Nanobody variants against elongation factor 1-beta

The target was elongation factor 1-beta from a Thermoplasmata archaeon.

Target sequence: MGEVVALIRVMPKDILDEAGMEKLKSRIEGRIKEPARLERMEVKDIAFGIKAINVTVVVPDAAGGADLVAESLSKIDEVESAEVVDVGRL

Starting nanobody, numbered sequentially: QVQLVETGGGLVQAGGSLRLSCAASGRLGSQSLMAWFRQAPGTEREFVALILTGGMTNYADSVKGRFVISRDNDKNMAYLQMNSLKSEDTAIYYCGAHDLSGQVGTVTMDDFDYWGQGTQVTVSS

Co-folded model of the target and the binder:
Amino acid sequence: MGEVVALIRVMPKDILDEAGMEKLKSRIEGRIKEPARLERMEVKDIAFGIKAINVTVVVPDAAGGADLVAESLSKIDEVESAEVVDVGRL
Amino acid sequence: QVQLVETGGGLVQAGGSLRLSCAASGRLGSQSLMAWFRQAPGTEREFVALILTGGMTNYADSVKGRFVISRDNDKNMAYLQMNSLKSEDTAIYYCGAHDLSGQVGTVTMDDFDYWGQGTQVTVSS
Repeated sequence: MGEVVALIRVMPKDILDEAGMEKLKSRIEGRIKEPARLERMEVKDIAFGIKAINVTVVVPDAAGGADLVAESLSKIDEVESAEVVDVGRL
Repeated sequence: QVQLVETGGGLVQAGGSLRLSCAASGRLGSQSLMAWFRQAPGTEREFVALILTGGMTNYADSVKGRFVISRDNDKNMAYLQMNSLKSEDTAIYYCGAHDLSGQVGTVTMDDFDYWGQGTQVTVSS
């Protein structure tokens, strides 16, 4: 079984200042556990001053792997949604 | 395919209020943005306010504290309450909408899926 790289867009529930955004990044990092691994987090301006965090993870190429990570991230209190927006095989 | 229709524009004296409505004719998806833009003669269309499905908002600095955007997801409606209107607020106000599902990059005005035809707001002194 190979691996899949996935891009998960995490949308906060509210506009966060820099400190709030860093706390959210820490919460995201803490939720990504084996067999998933975190490769990158990038704060992106998604629309007219609204920011999201693009989270790049690698997961085993098993059914629902990336979706399970997104579901876990969506349960963070500060998170409105977490969506897999891109996938590719490694 | 979604059509957007703005209503509620008109003539109002400075200091007055208006409420604009934007009705969407169909589904916008589980994650969408609705936004208001405006364009005065001889200028470029400019951002006024946005609201996401979850209720997060942002505003242009020029309207912050005076305008309030809101949304009724069940009715596919967005509203713009405009208070303390100034002559500088005179413009055609456009509603825009974009489905964020699968969106990877930054959404600019050019990326919007749907636009209304606009409603005129005229603020007299």

All structures and binding effects described here were computed, and none was measured.

Gly54Leu/Leu100Gln/Val107Pro was expected to hurt binding severely, leaving the starting nanobody as the incumbent, or best design so far. The variant could not be placed reliably on the target. In CDR3, Leu100 and Val107 had made backbone hydrogen bonds to target Arg9 and Ile46. Proline lacks a backbone NH and may have disrupted the Ile46 pairing, though the other substitutions could also have been responsible.

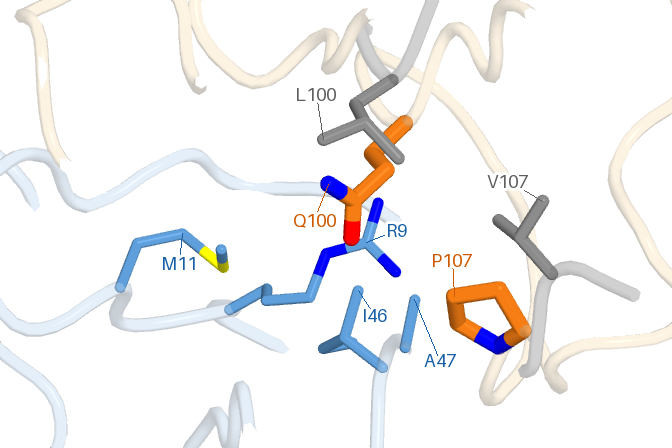
Leu100Gln and Val107Pro, with old side chains gray, new ones orange, and target Arg9, Met11, Ile46 and Ala47 blue. Dashes in these pictures mark polar contacts in a single prediction; the description keeps to bonds found in a majority of the models.

Met56Tyr/Leu100Tyr/Gln103Val was also expected to hurt badly. In CDR2, Tyr56 traded target Lys13 for Met11 and a hydrogen bond to the Lys51 backbone, while binder Asn58 lost target Ile15. Both CDR3 positions kept their backbone bonds to target Arg9, so the contacts did not readily explain so large a setback.

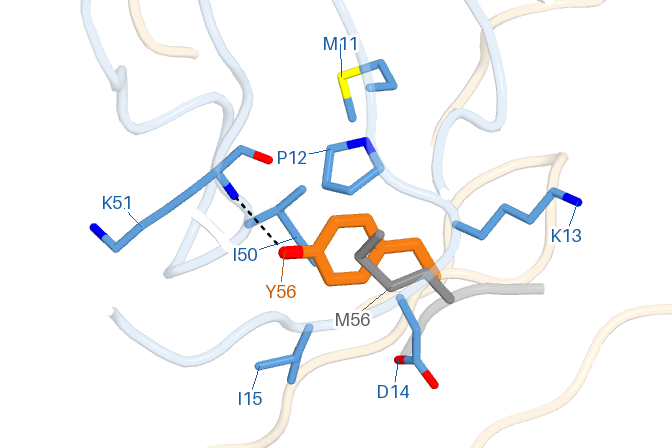
Met56Tyr with target Met11, Pro12, Lys13, Asp14, Ile15, Ile50 and Lys51.

Ser30Lys/Leu52Gln/Thr57Ser was expected to help and became the incumbent. Gln52 in CDR2 settled against target Met11, which leucine had only grazed, while Lys30 and Ser57 made marginal contact. In CDR1, binder Gln31 gave up its hydrogen bond to target Glu83 but gained Met11 contact and bonds to the Arg9 and Ser81 backbones. This closer fit may have supplied the benefit.

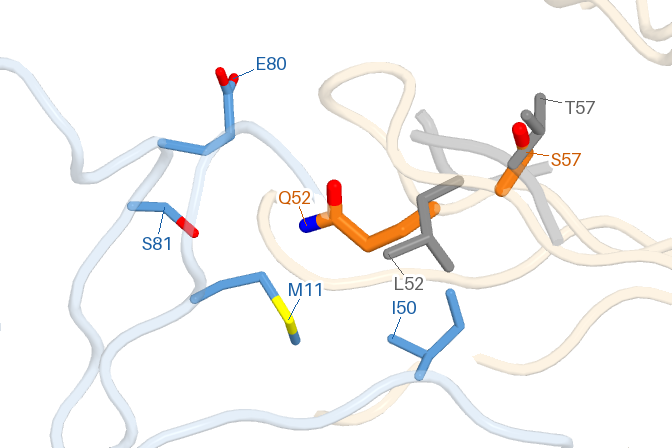
Leu52Gln and Thr57Ser with target Met11, Ile50, Glu80 and Ser81.

The CDR3 variant Leu100Glu/Thr108Asp was expected to hurt and was dropped. Leu100 had bonded to target Arg9 and rested against Ile46, whereas glutamate held neither, despite the arginine's opposite charge. Asp108 stayed peripheral, like the threonine. A carboxylate probably suited the nonpolar surface of Ile46 poorly.

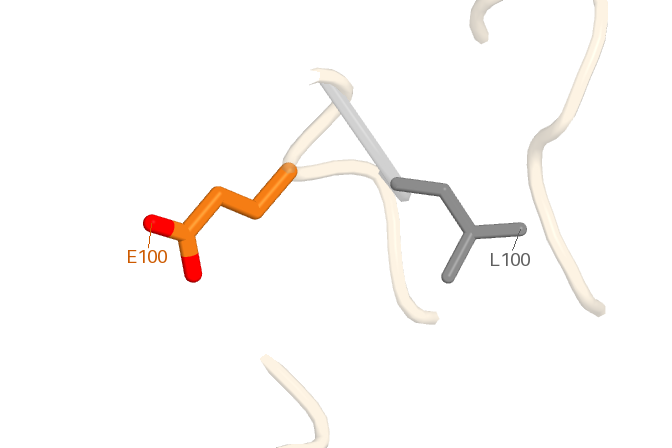
Leu100Glu, with the old binder laid onto the new pose and no target residue close enough to draw.

Gln52Trp/Gly102Val was expected to make little difference, and the incumbent stayed. Trp52 kept target Met11 and reached Glu80, Val102 made only slight contact, and binder Lys30 formed a salt bridge with target Glu83. However, binder Gln31 lost its recently gained contacts, so gains and losses may have cancelled.

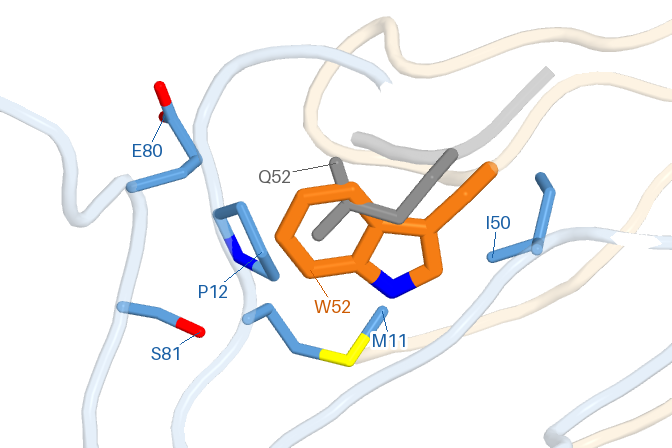
Gln52Trp with target Met11, Pro12, Ile50, Glu80 and Ser81.

Ser101Pro/Thr106Gly/Met109Leu, all in CDR3, was expected to hurt. Thr106 had both lain against target Asp45 and hydrogen-bonded to its backbone, while glycine offered only a backbone bond. Pro101 lost serine's faint contact with target Arg9 and Glu83, and Leu109 remained marginal. Removing a side chain and altering the loop's flexibility were both plausible costs.

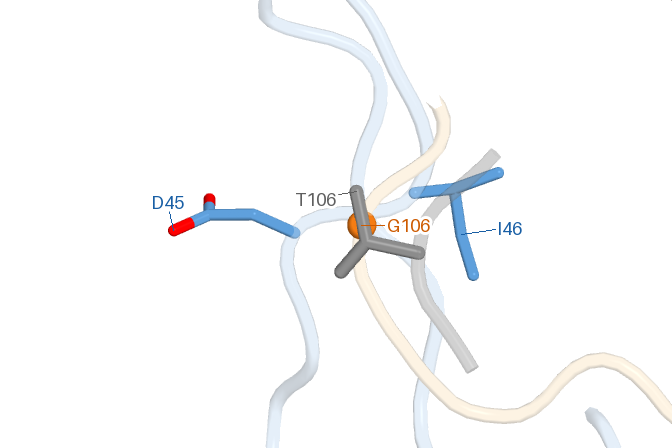
Thr106Gly with target Asp45 and Ile46.

Leu100Phe/Gly102Lys/Thr106Arg was expected to hurt as well, despite several new contacts. Phe100 added target Arg9 and Met11 to its packing, Lys102 bonded to the Val84 backbone, and Arg106 replaced threonine's contacts with a salt bridge to Asp45. Meanwhile, binder Gln31, Met56 and Val104 lost contacts with target Ser81, Met11 and Leu7, respectively. The larger side chains may have unsettled their neighbors.

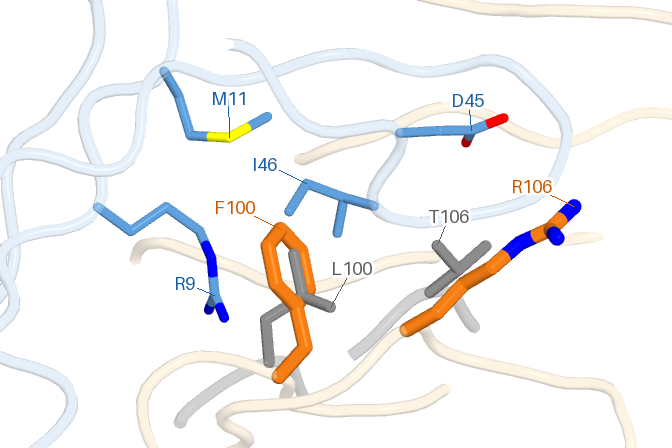
Leu100Phe and Thr106Arg with target Arg9, Met11, Asp45 and Ile46.

For Lys30Gln/Thr106Ser, the expectation was again that it would hurt. Ser106 kept the hydrogen bond to the target Asp45 backbone but lost the packing, suggesting a role for threonine's methyl group. Gln30 also gave up lysine's light contact with target Ser81 and Glu83, along with a charge suited to that glutamate.

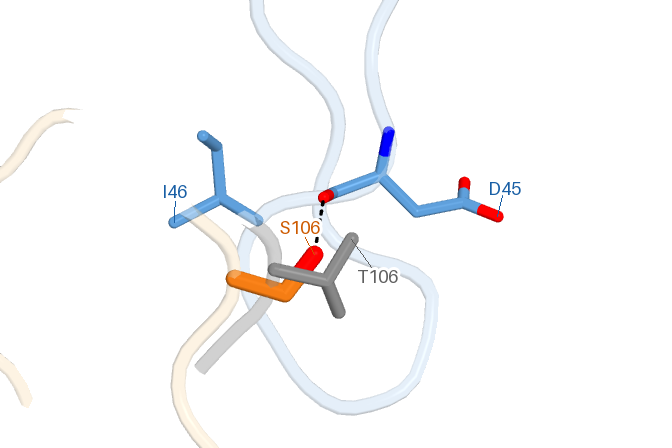
Thr106Ser with target Asp45 and Ile46.

Met56Asn/Val107Leu/Phe112Leu was expected to hurt greatly. The shorter, polar Asn56 touched target Lys13 and Asp14 but lost methionine's contacts with Met11, Ile15 and Ile50. In CDR3, Leu112 no longer reached target Phe48, while Leu107 kept the backbone pairing with Ile46 and added Ala47. Lost hydrophobic contact at binder positions 56 and 112 was the likeliest cause.

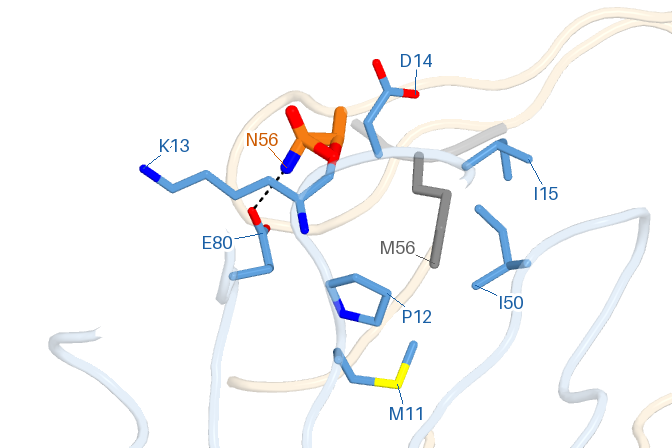
Met56Asn with target Met11, Pro12, Lys13, Asp14, Ile15, Ile50 and Glu80.

Gln52Thr/Ser101Asn was expected to help, and it replaced the incumbent. Thr52 kept contact with target Met11 using a smaller side chain. Asn101 made a backbone hydrogen bond to target Arg9, which serine had merely brushed. Binder Leu100 lost its own bond to that arginine but now nestled against Arg9 and Met11, suggesting a better seating of CDR3.

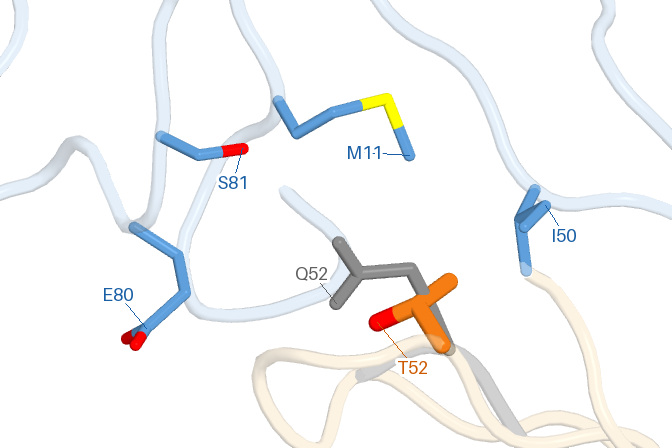
Gln52Thr with target Met11, Ile50, Glu80 and Ser81.

Lys30Ser/Gln31Leu/Asn101Ser was expected to hurt severely. Gln31 had hydrogen-bonded to target Arg9 and Ser81 and lain against Met11 and Glu83. Leucine, whose side chain cannot form such bonds, contacted only Glu80. The two reversions to serine also removed Lys30's contact with target Glu83 and Asn101's bond to Arg9, so the cost was probably shared.

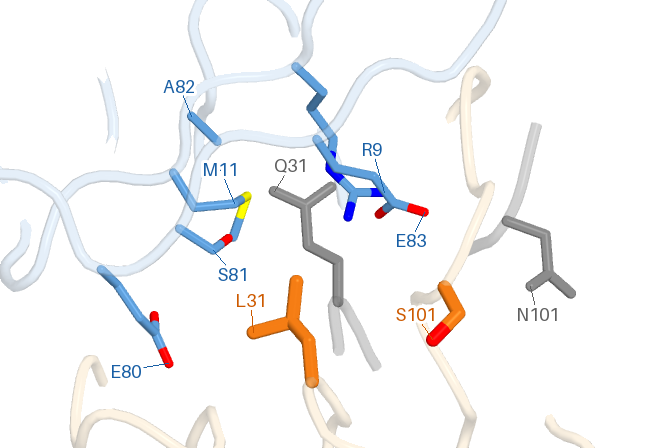
Gln31Leu and Asn101Ser with target Arg9, Met11, Glu80, Ser81, Ala82 and Glu83.

Gly54Asn/Gly102Tyr/Met109Phe was expected to hurt heavily too. Where the glycines had made scant contact, Asn54 in CDR2 bonded to the target Pro12 backbone and touched Glu80, and Tyr102 leaned on Val85. Phe109 stayed marginal. Binder Asn101 lost its bond to target Arg9 and Leu100 lost Met11, but the contacts only partly explained the result. CDR2 may have needed glycine's backbone freedom at position 54.

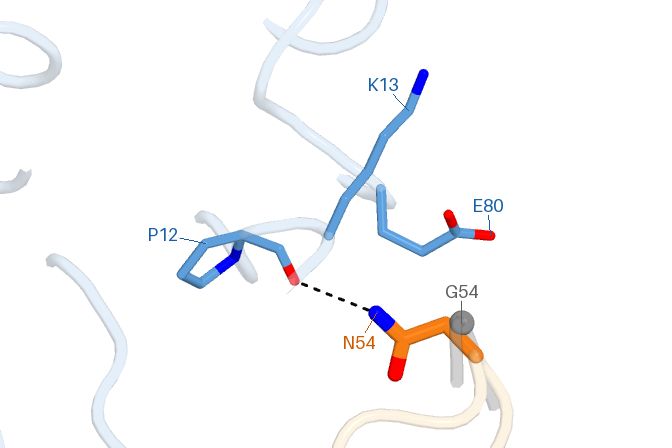
Gly54Asn with target Pro12, Lys13 and Glu80.

With Gln31Thr/Leu100Tyr/Asn101Met, the substitutions were together expected to hurt badly. Thr31, though polar, was apparently too short to reproduce glutamine's hydrogen bonds and only skimmed target Glu83. Tyr100 took over the backbone bond to target Arg9 that position 101 lost, but gave up leucine's contacts with Met11 and Ile46.

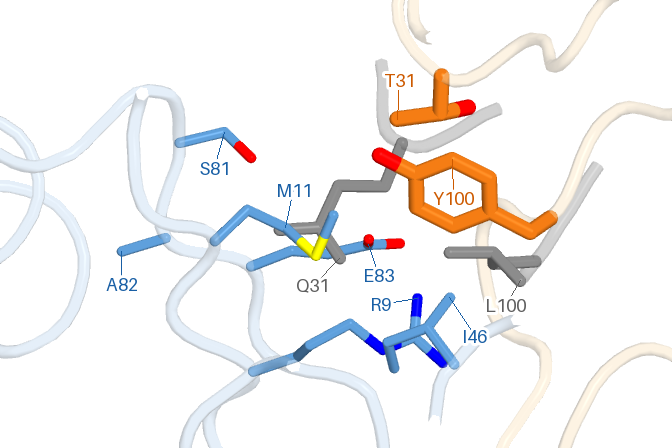
Gln31Thr and Leu100Tyr with target Arg9, Met11, Ile46, Ser81, Ala82 and Glu83.

Leu33Met/Gln103Met/Phe112Tyr was expected to hurt by a wide margin. Met33 in CDR1 reached target Ile46 and Ala47 where leucine had made little contact, Met103 kept the backbone bond to Arg9, and Tyr112 stayed against Phe48. Binder Leu50 lost target Ala47, and the Arg9 bond shifted from binder Asn101 to Leu100. These modest changes left the size of the loss unexplained.

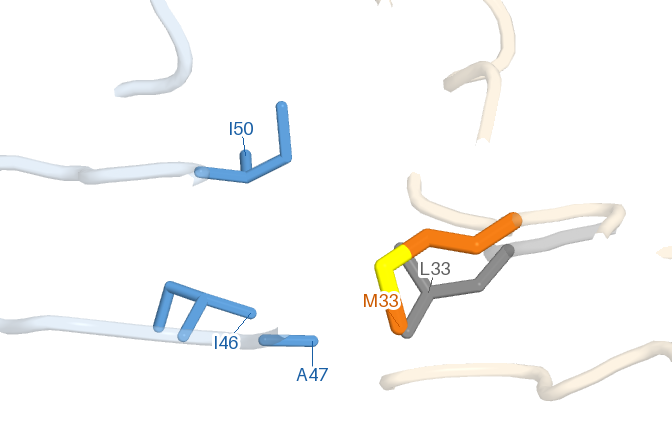
Leu33Met with target Ile46, Ala47 and Ile50.

Gly54Tyr/Asn58Tyr/Leu100Glu was expected to hurt severely, and no dependable binding pose emerged. In the incumbent, Asn58 of CDR2 had bonded to the target Phe48 backbone, and Leu100 had lain among Arg9, Met11 and Ile46. Added bulk in CDR2 or a charge at that largely nonpolar site could each have interfered.

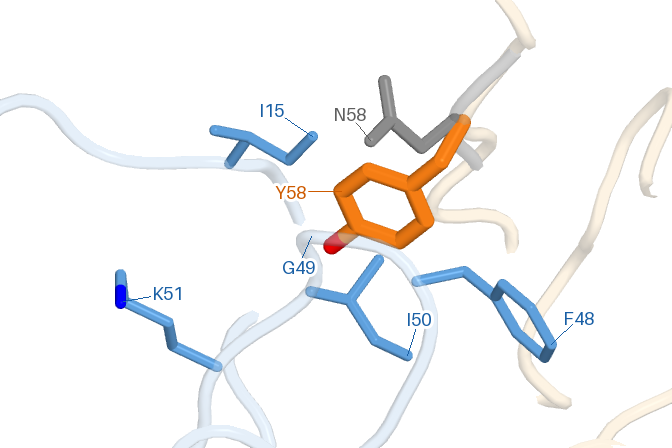
Asn58Tyr, with the variant laid onto the earlier design's pose, beside target Ile15, Phe48, Gly49, Ile50 and Lys51.

Gly55Glu/Ser57Tyr/Val107Leu was expected to leave binding about unchanged and was not kept. In CDR2, Tyr57 firmed up serine's slight contact with target Ile15. Glu55 gained a backbone bond with target Lys13 but put its negative charge near Asp14, perhaps offsetting the gains. Leu107 preserved valine's contacts with target Ile46 and Ala47.

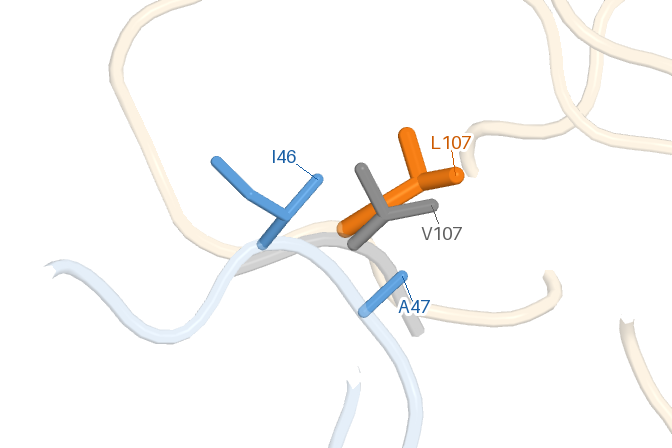
Val107Leu with target Ile46 and Ala47.

Leu50Gly/Asn101Tyr/Thr108Ser was expected to hurt. Leu50 in CDR2 had covered target Ala47, Phe48 and Ile50, and glycine probably left a gap against this hydrophobic patch. Tyr101 lost the backbone bond to target Arg9, and binder Leu100 regained it at the expense of its Arg9 and Met11 packing. Ser108 remained peripheral.

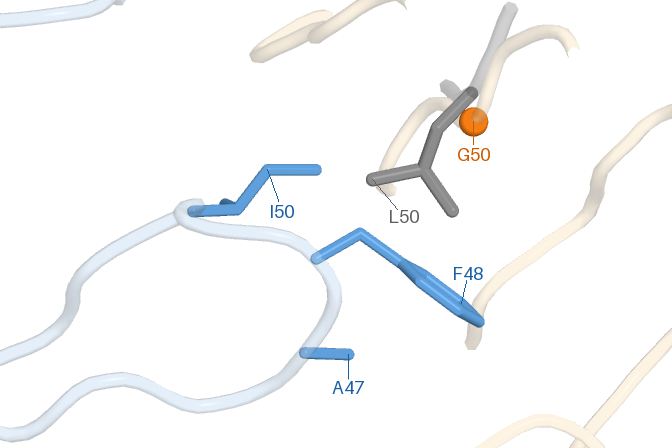
Leu50Gly with target Ala47, Phe48 and Ile50.

Gly102Arg/Val104Ile/Val107Ile, all in CDR3, was expected to help and became the incumbent. Arg102 lay against target Val85, which glycine had hardly reached. Ile104 kept contact with Leu7, and Ile107 kept the backbone pairing with Ile46 while losing Ala47. Isoleucine preserves valine's strand-favoring branched shape and adds nonpolar surface, which may have helped, but no substitution was tested alone.

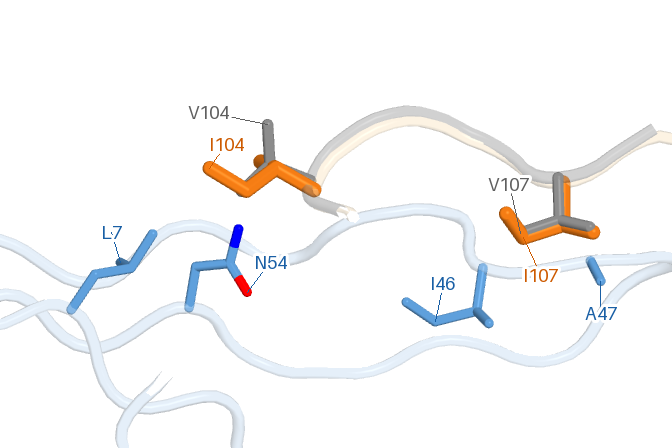
Val107Ile and Val104Ile with target Leu7, Ile46, Ala47 and Asn54.

This variant was the best overall, with a confidently modelled interface and much better predicted binding than the start. It carried Ser30Lys/Leu52Thr/Thr57Ser/Ser101Asn/Gly102Arg/Val104Ile/Val107Ile.

Final sequence: QVQLVETGGGLVQAGGSLRLSCAASGRLGKQSLMAWFRQAPGTEREFVALITTGGMSNYADSVKGRFVISRDNDKNMAYLQMNSLKSEDTAIYYCGAHDLNRQIGTITMDDFDYWGQGTQVTVSS

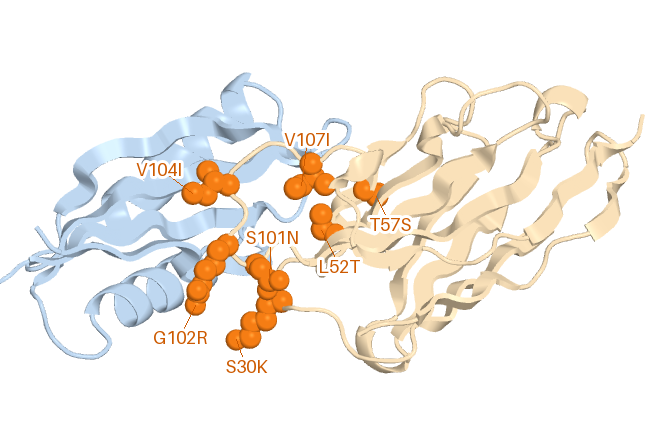
The final complex, with the target pale blue, the binder pale orange and side chains that differ from the start as orange spheres.

The predictions favored a binder that combined hydrogen bonds to the target's strands with well-fitted hydrophobic contacts, although the grouped substitutions made each single-position preference an inference. Target Arg9 was central, receiving hydrogen bonds from the binder's long, polar Gln31 and from its backbone at Asn101 and Gln103. Leucine was preferred at binder position 100, among target Arg9, Met11 and Ile46. At target Asp45 and Ile46, the predictions favored Thr106 and an aliphatic residue at 107 that preserved backbone pairing.

Target Phe48 was best met by binder Phe37, Phe47 and Phe112, with Asn58 bonding to its backbone, and the patch around target Ile15 and Ile50 by binder Leu50 and Met56. Around these, the best design set Lys30 against target Glu83, Thr52 against Met11 and Glu80, Arg102 against Val85 and Ile104 against Leu7.

The predictions disfavored variants that replaced binder Gln31, Gly54, Met56, Leu100, Thr106 or Phe112, removed the Leu50 side chain, or put proline in CDR3. Extra contacts from larger side chains often brought no predicted benefit, particularly when those around target Arg9 and Met11 were disturbed.